# Side-chain replacements in a minibinder against a DUF6171 family protein

A phenylalanine on a loop, just past two closely spaced cysteines, marked the binding site on this target, a DUF6171 family protein from Eubacteriales. Nonpolar side chains lay near it, with charged residues on either side.

Target sequence: MKYICKRCMVFQEDEAELLPKIQSYIDTLDNSIKVHETIYQERLQHCENCSDLINGICKHCGCFVLVRAIKRKLHCPHPKLPKW

Starting minibinder, 94 residues: DAEIAEELLEELEDFIMIMFLYLENAKDAAKVIKKLKKFKKIVNSRFDNLENMAKNLSEEELRDFLEDLKYLKKSFKPEYKKLKKKYKKKEKKQ

Predicted starting complex, target first:
């Protein structure tokens, strides 16, 4: 699966090594907790345009957005202006 | 808020698991040692933040949260030390 959000990639110089590990971890998560692909890509697009995203990590939660954005029960961690 | 604290604890666990998957299989020992130092600092800072958030929880919520946090800290420290040793040894042989 290609990610639409380039800024969601972690440590540009380590993308080839780190991204497969993130995807492998996501694949271990129960499908019942995951959002549909369309919703996932919409959430990631919001993160792509967000100034609080640094090297694939959101400063508000310290999480890889690739992992947080796929979880059905979670929302954008911004304390005042959640994007999704 | 107890829900927010639990979310951040879960997300820290995700971060730690992914970090170890990545660093255990990396090829460049010197690069891994640098990243290990940075990741330890980030993880410890997030442990401290979660402990500060715990001060705002009720006594019922607090016990379970602190036990989960304590367990994660106990799991992280030996794995970090093991990996640091491994790559320091590899660095000297390079």

The binder's first helix ran across target Phe64, Ile22 and Tyr25, while its second helix reached target Asp14 and the loop at Cys61 and Gly62. Every structure and effect on binding here was a computer prediction, with nothing measured. Each round tested one replacement on the best design so far, the incumbent.

## Round 1: Arg46Ala

Binder Arg46, on the second helix, hydrogen-bonded to the backbone of target Cys61 and Gly62 and rested against Gly62. Replacing it with alanine was predicted to be deleterious. The methyl group only grazed Gly62, suggesting that this position needed more reach, a charge, or both.

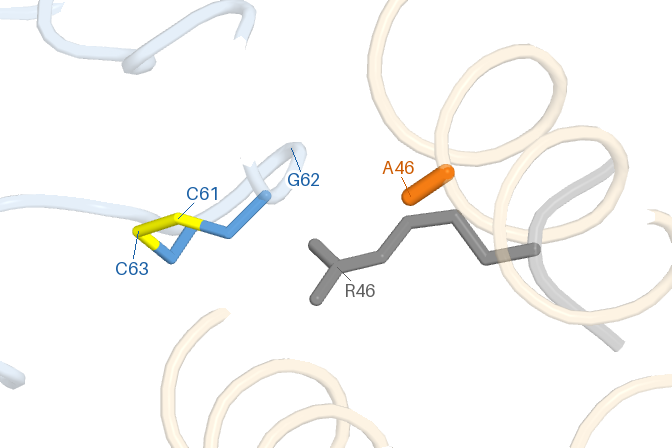
Arg46Ala beside target Cys61, Gly62 and Cys63, with the old side chain gray, the new one orange and target residues blue. Each close-up shows one of several predicted models, with close polar atoms joined by dashes; the description keeps to bonds found in a majority of the models.

## Round 2: Ile18Arg

Arginine replaced binder Ile18, which nestled against target Ile22, Tyr25 and Phe64 from the first helix. Predicted affinity decreased sharply. The complex could not be modelled with confidence, leaving no reliable contacts to read. The likely problem was the cost of burying a charge among nonpolar side chains.

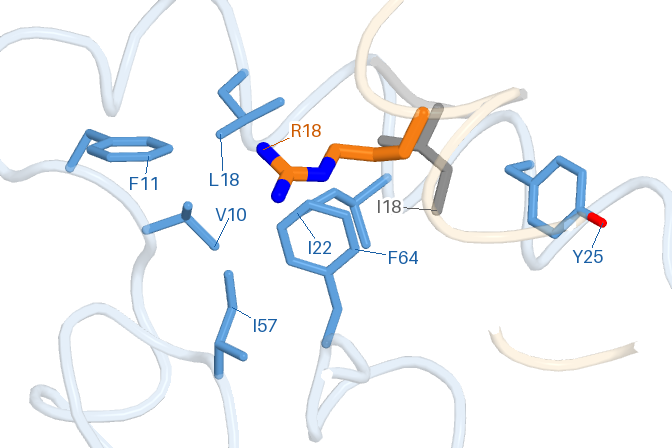
Ile18Arg laid onto the earlier design's pose, near target Ile22, Tyr25 and Phe64.

## Round 3: Arg46Gln

Binder Arg46, the hydrogen-bond donor to the target's cysteine loop, became glutamine. This variant scored below the incumbent. Glutamine still lay against target Gly62 but made neither backbone hydrogen bond, so a shorter, uncharged polar group was apparently an inadequate substitute.

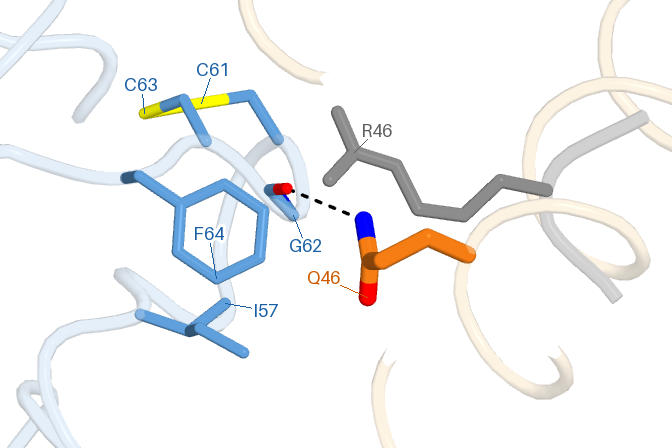
Arg46Gln with target Ile57 and the loop from Cys61 to Phe64.

## Round 4: Leu8Asn

On the first helix, binder Leu8 leaned on target Cys61. With asparagine in its place, the design was predicted to bind worse. Little of that contact survived, plausibly because a small polar amide is a poor partner for cysteine's largely nonpolar side chain.

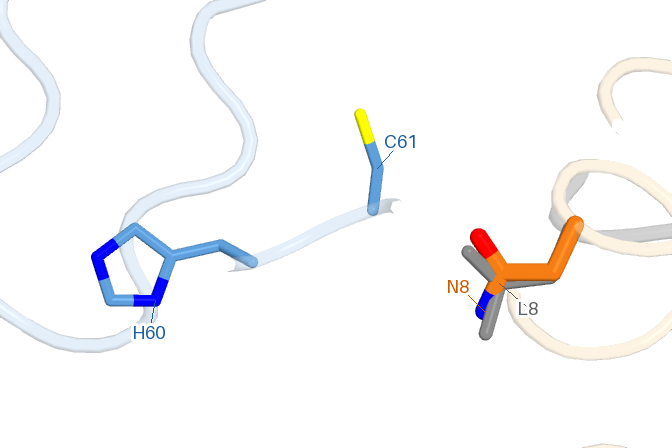
Leu8Asn next to target His60 and Cys61.

## Round 5: Arg46Trp

Tryptophan took the place of binder Arg46 against target Cys61 and Gly62. It came out behind in the prediction. The ring covered target Gly62, Cys63 and Phe64, but the charge and backbone hydrogen bonds were gone. Broader packing seemingly could not replace what arginine supplied.

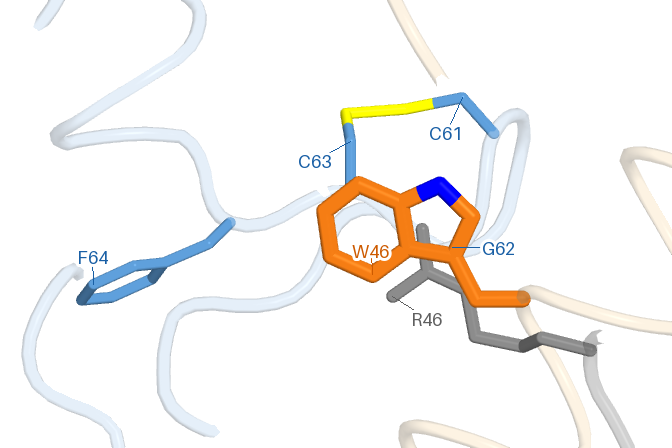
Arg46Trp beside the target loop from Cys61 to Phe64.

## Round 6: Glu10Leu

Binder Glu10, on the first helix, formed a salt bridge with target Lys71. Changing it to leucine decreased predicted affinity. Leucine found no lasting contact with the target, and the missing charge pair was the simplest explanation.

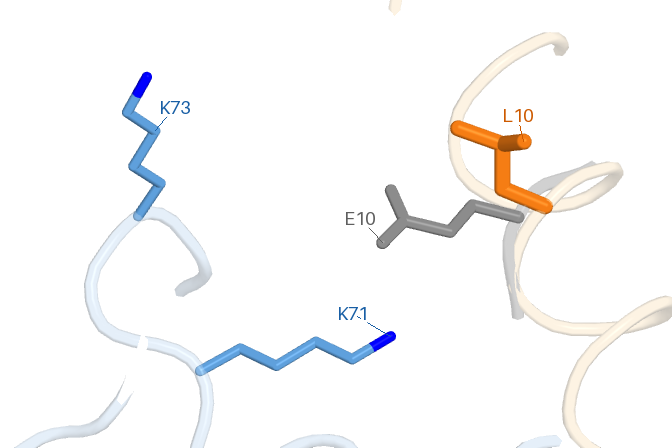
Glu10Leu near target Lys71 and Lys73.

## Round 7: Phe39Leu

Binder Phe39, a second-helix residue with no persistent target contact, became leucine. The variant scored far above the starting design and became the incumbent, so later rounds all carried Leu39.

Leucine did not engage the target either. Elsewhere, binder Tyr22 gained a hydrogen bond to the backbone of target Asp14, while binder Lys31 and Lys35 settled against target Asp14 and Glu15, respectively. A smaller side chain may have let the helices seat better, although the contacts offered no direct explanation for so large a gain.

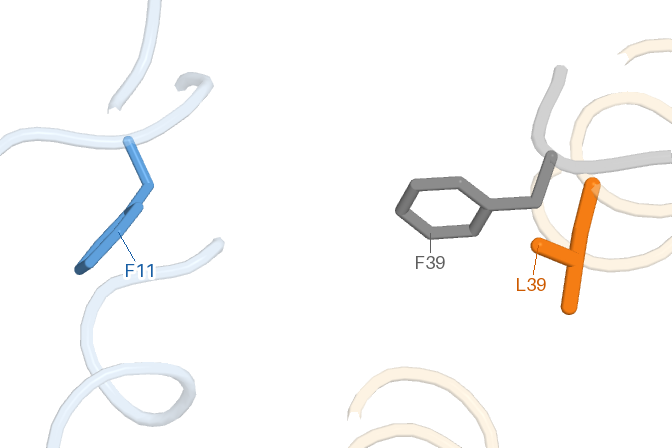
Phe39Leu shown with target Phe11.

## Round 8: Lys35Leu

Leucine replaced binder Lys35, which reached from the second helix to form salt bridges with target Asp14 and Glu15. The design was predicted to bind far worse. Leucine merely brushed target Asp14 and both bridges disappeared, probably leaving this acidic loop without an important countercharge.

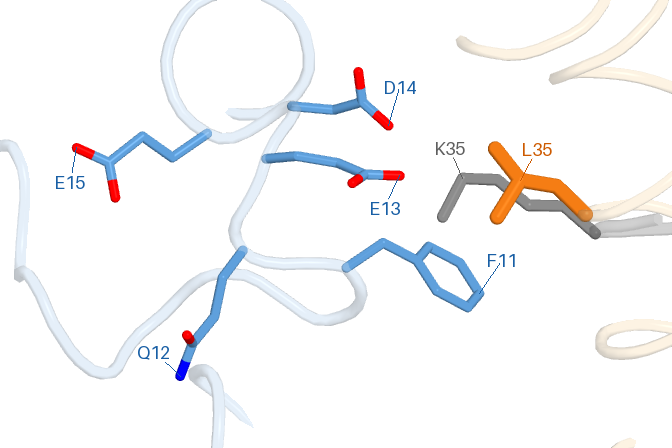
Lys35Leu alongside target residues Phe11 through Glu15.

## Round 9: Asp14Ala

The binder's own Asp14, on the first helix, hydrogen-bonded to target Tyr25, touched Val67 and paired with Lys71. Its replacement by alanine scored below the incumbent. Alanine kept only some packing against Tyr25, and the binder shifted on the target. That shift may have mattered more than the missing polar contacts.

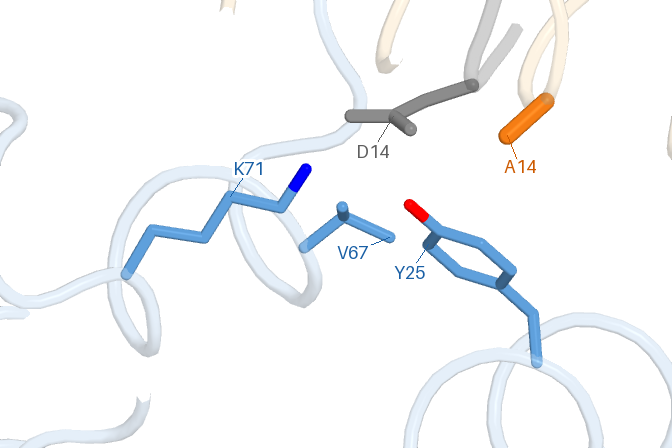
Binder Asp14Ala with target Tyr25, Val67 and Lys71.

## Round 10: Asp14Gly

Binder Asp14 next became glycine, removing the side chain that met target Tyr25, Val67 and Lys71. This was predicted to be neutral, and the incumbent stayed. Glycine scarcely reached Tyr25, while binder Glu3 and Glu7 picked up salt bridges to target Lys73 and Lys71. The aspartate thus appeared dispensable. However, the alanine variant had gained those same bridges, so they did not explain why glycine fared better.

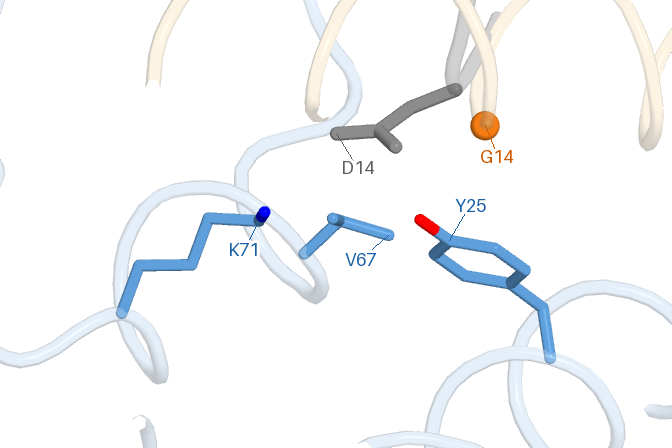
Binder Asp14Gly with target Tyr25, Val67 and Lys71.

## Round 11: Glu10Lys

In the incumbent, binder Glu10 paired with both Lys71 and Lys73 of the target. Reversing its charge with lysine was predicted to be strongly deleterious. The new side chain held no stable target contact and was probably repelled by the two lysines. Together with the leucine result, this argued for an acid here.

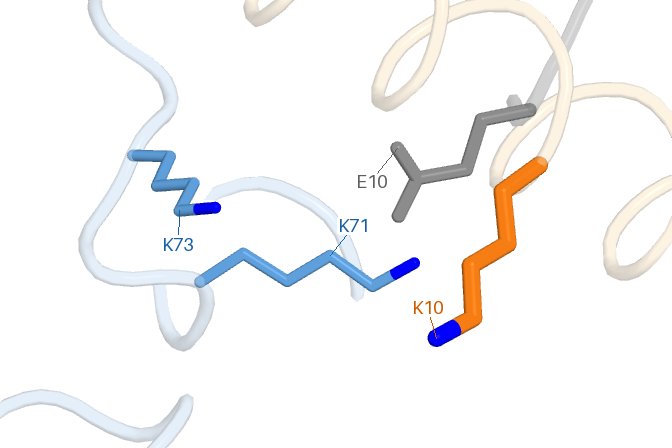
Glu10Lys near target Lys71 and Lys73.

## Round 12: Leu8Phe

Phenylalanine replaced binder Leu8 against target Cys61. Predicted affinity was essentially unchanged, and leucine was retained. The ring preserved the contact that asparagine had mostly lost, suggesting that nonpolar character counted for more than exact shape.

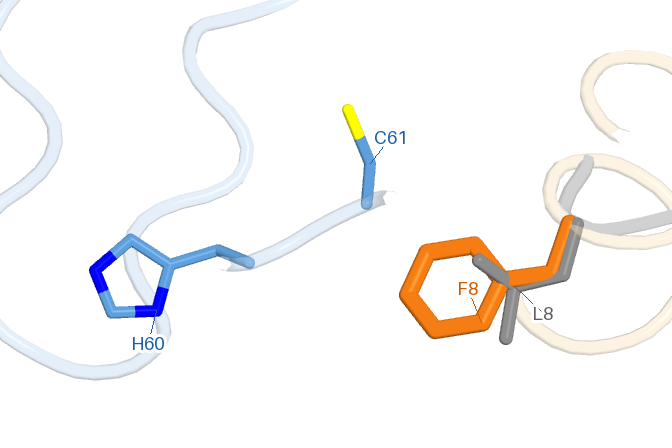
Leu8Phe next to target His60 and Cys61.

## Round 13: Glu7Gln

Binder Glu7, on the first helix, made a salt bridge with target Arg68 and lay against Leu74. A glutamine replacement scored about level with the incumbent and was not adopted. It kept the Leu74 contact without the bridge, implying that this charge pair contributed little.

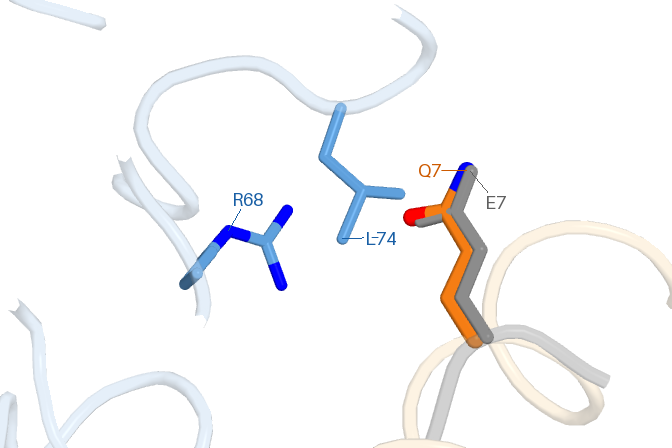
Glu7Gln beside target Arg68 and Leu74.

## Round 14: Glu7Asp

Binder Glu7, with its contacts to target Arg68 and Leu74, was shortened to aspartate. The predicted effect was neutral, so glutamate remained. Aspartate also touched Leu74 and missed Arg68. Salt bridges often yield little net energy because both partners must give up some water, which may have applied here.

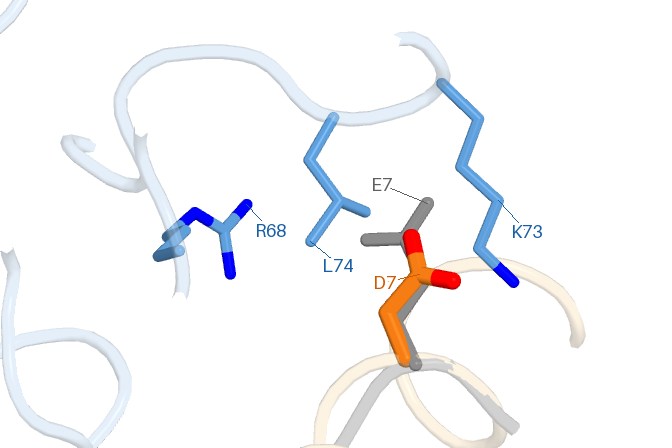
Glu7Asp with target Arg68, Lys73 and Leu74.

## Round 15: Arg46Lys

Lysine replaced binder Arg46 at the backbone of target Cys61 and Gly62. The two designs came out about even in the prediction, and arginine stayed. Lysine made only glancing contact and neither hydrogen bond. A long, positively charged side chain may therefore have mattered more than those bonds, although the three uncharged replacements were tested before Phe39Leu, making the comparison imperfect.

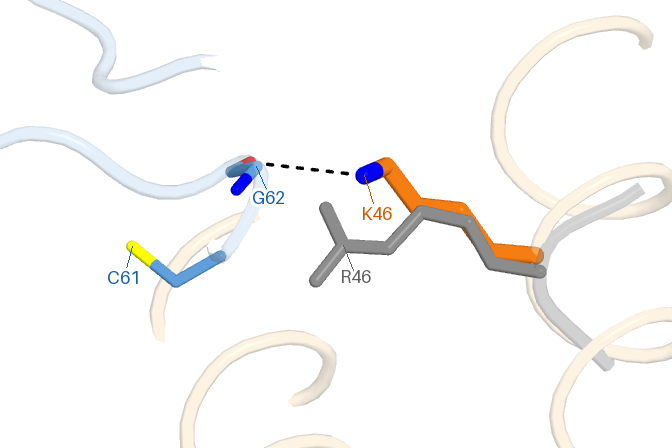
Arg46Lys beside target Cys61 and Gly62.

## Round 16: Glu11Asp

Binder Glu11, on the first helix, sat against target Cys61, Cys63 and Arg68, forming a salt bridge with the arginine. Shortening it to aspartate was predicted to be beneficial, and this variant became the incumbent.

Aspartate kept all those contacts, while binder Glu10 gained packing against target Lys71 and binder Phe15 against target Ile57. The shorter acid may have let the helix sit closer without giving up its charge pair.

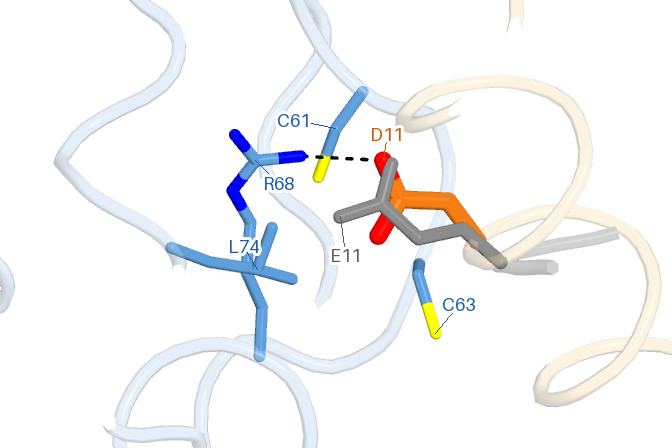
Glu11Asp among target Cys61, Cys63, Arg68 and Leu74.

## The resulting design: Glu11Asp/Phe39Leu

The best design overall carried Glu11Asp/Phe39Leu and was predicted to bind far better than the starting minibinder.

Final sequence: DAEIAEELLEDLEDFIMIMFLYLENAKDAAKVIKKLKKLKKIVNSRFDNLENMAKNLSEEELRDFLEDLKYLKKSFKPEYKKLKKKYKKKEKKQ

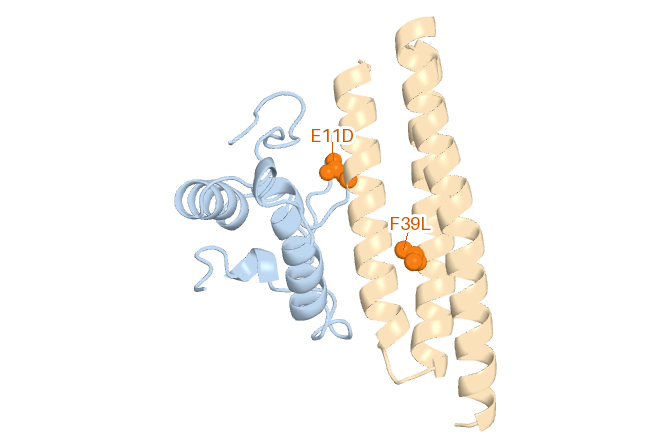
The whole final complex, with the target pale blue, the binder pale orange and the Glu11Asp/Phe39Leu side chains as orange spheres.

## What the predictions favored

The predictions favored a nonpolar center flanked by complementary charges. Binder Ile18 met target Ile22, Tyr25 and Phe64, with binder Phe15, Met17 and Met19 adding contacts that were never varied. At binder position 8, either leucine or phenylalanine suited target Cys61.

On the target's basic side, the preferred binder residues were Glu10 opposite Lys71 and Lys73, and the short Asp11 opposite Arg68. On its acidic side, target Asp14 and Glu15 called for binder Lys35. Arginine or lysine served at binder position 46, and leucine outperformed phenylalanine at 39 without a direct contact. Binder position 7 tolerated glutamine or aspartate, and 14 tolerated glycine but not alanine.

The costliest predicted changes to the binder were arginine in the nonpolar center at 18, charge reversal at 10 and loss of the lysine at 35. A small polar residue at 8 and uncharged residues at 10 or 46 were also best avoided.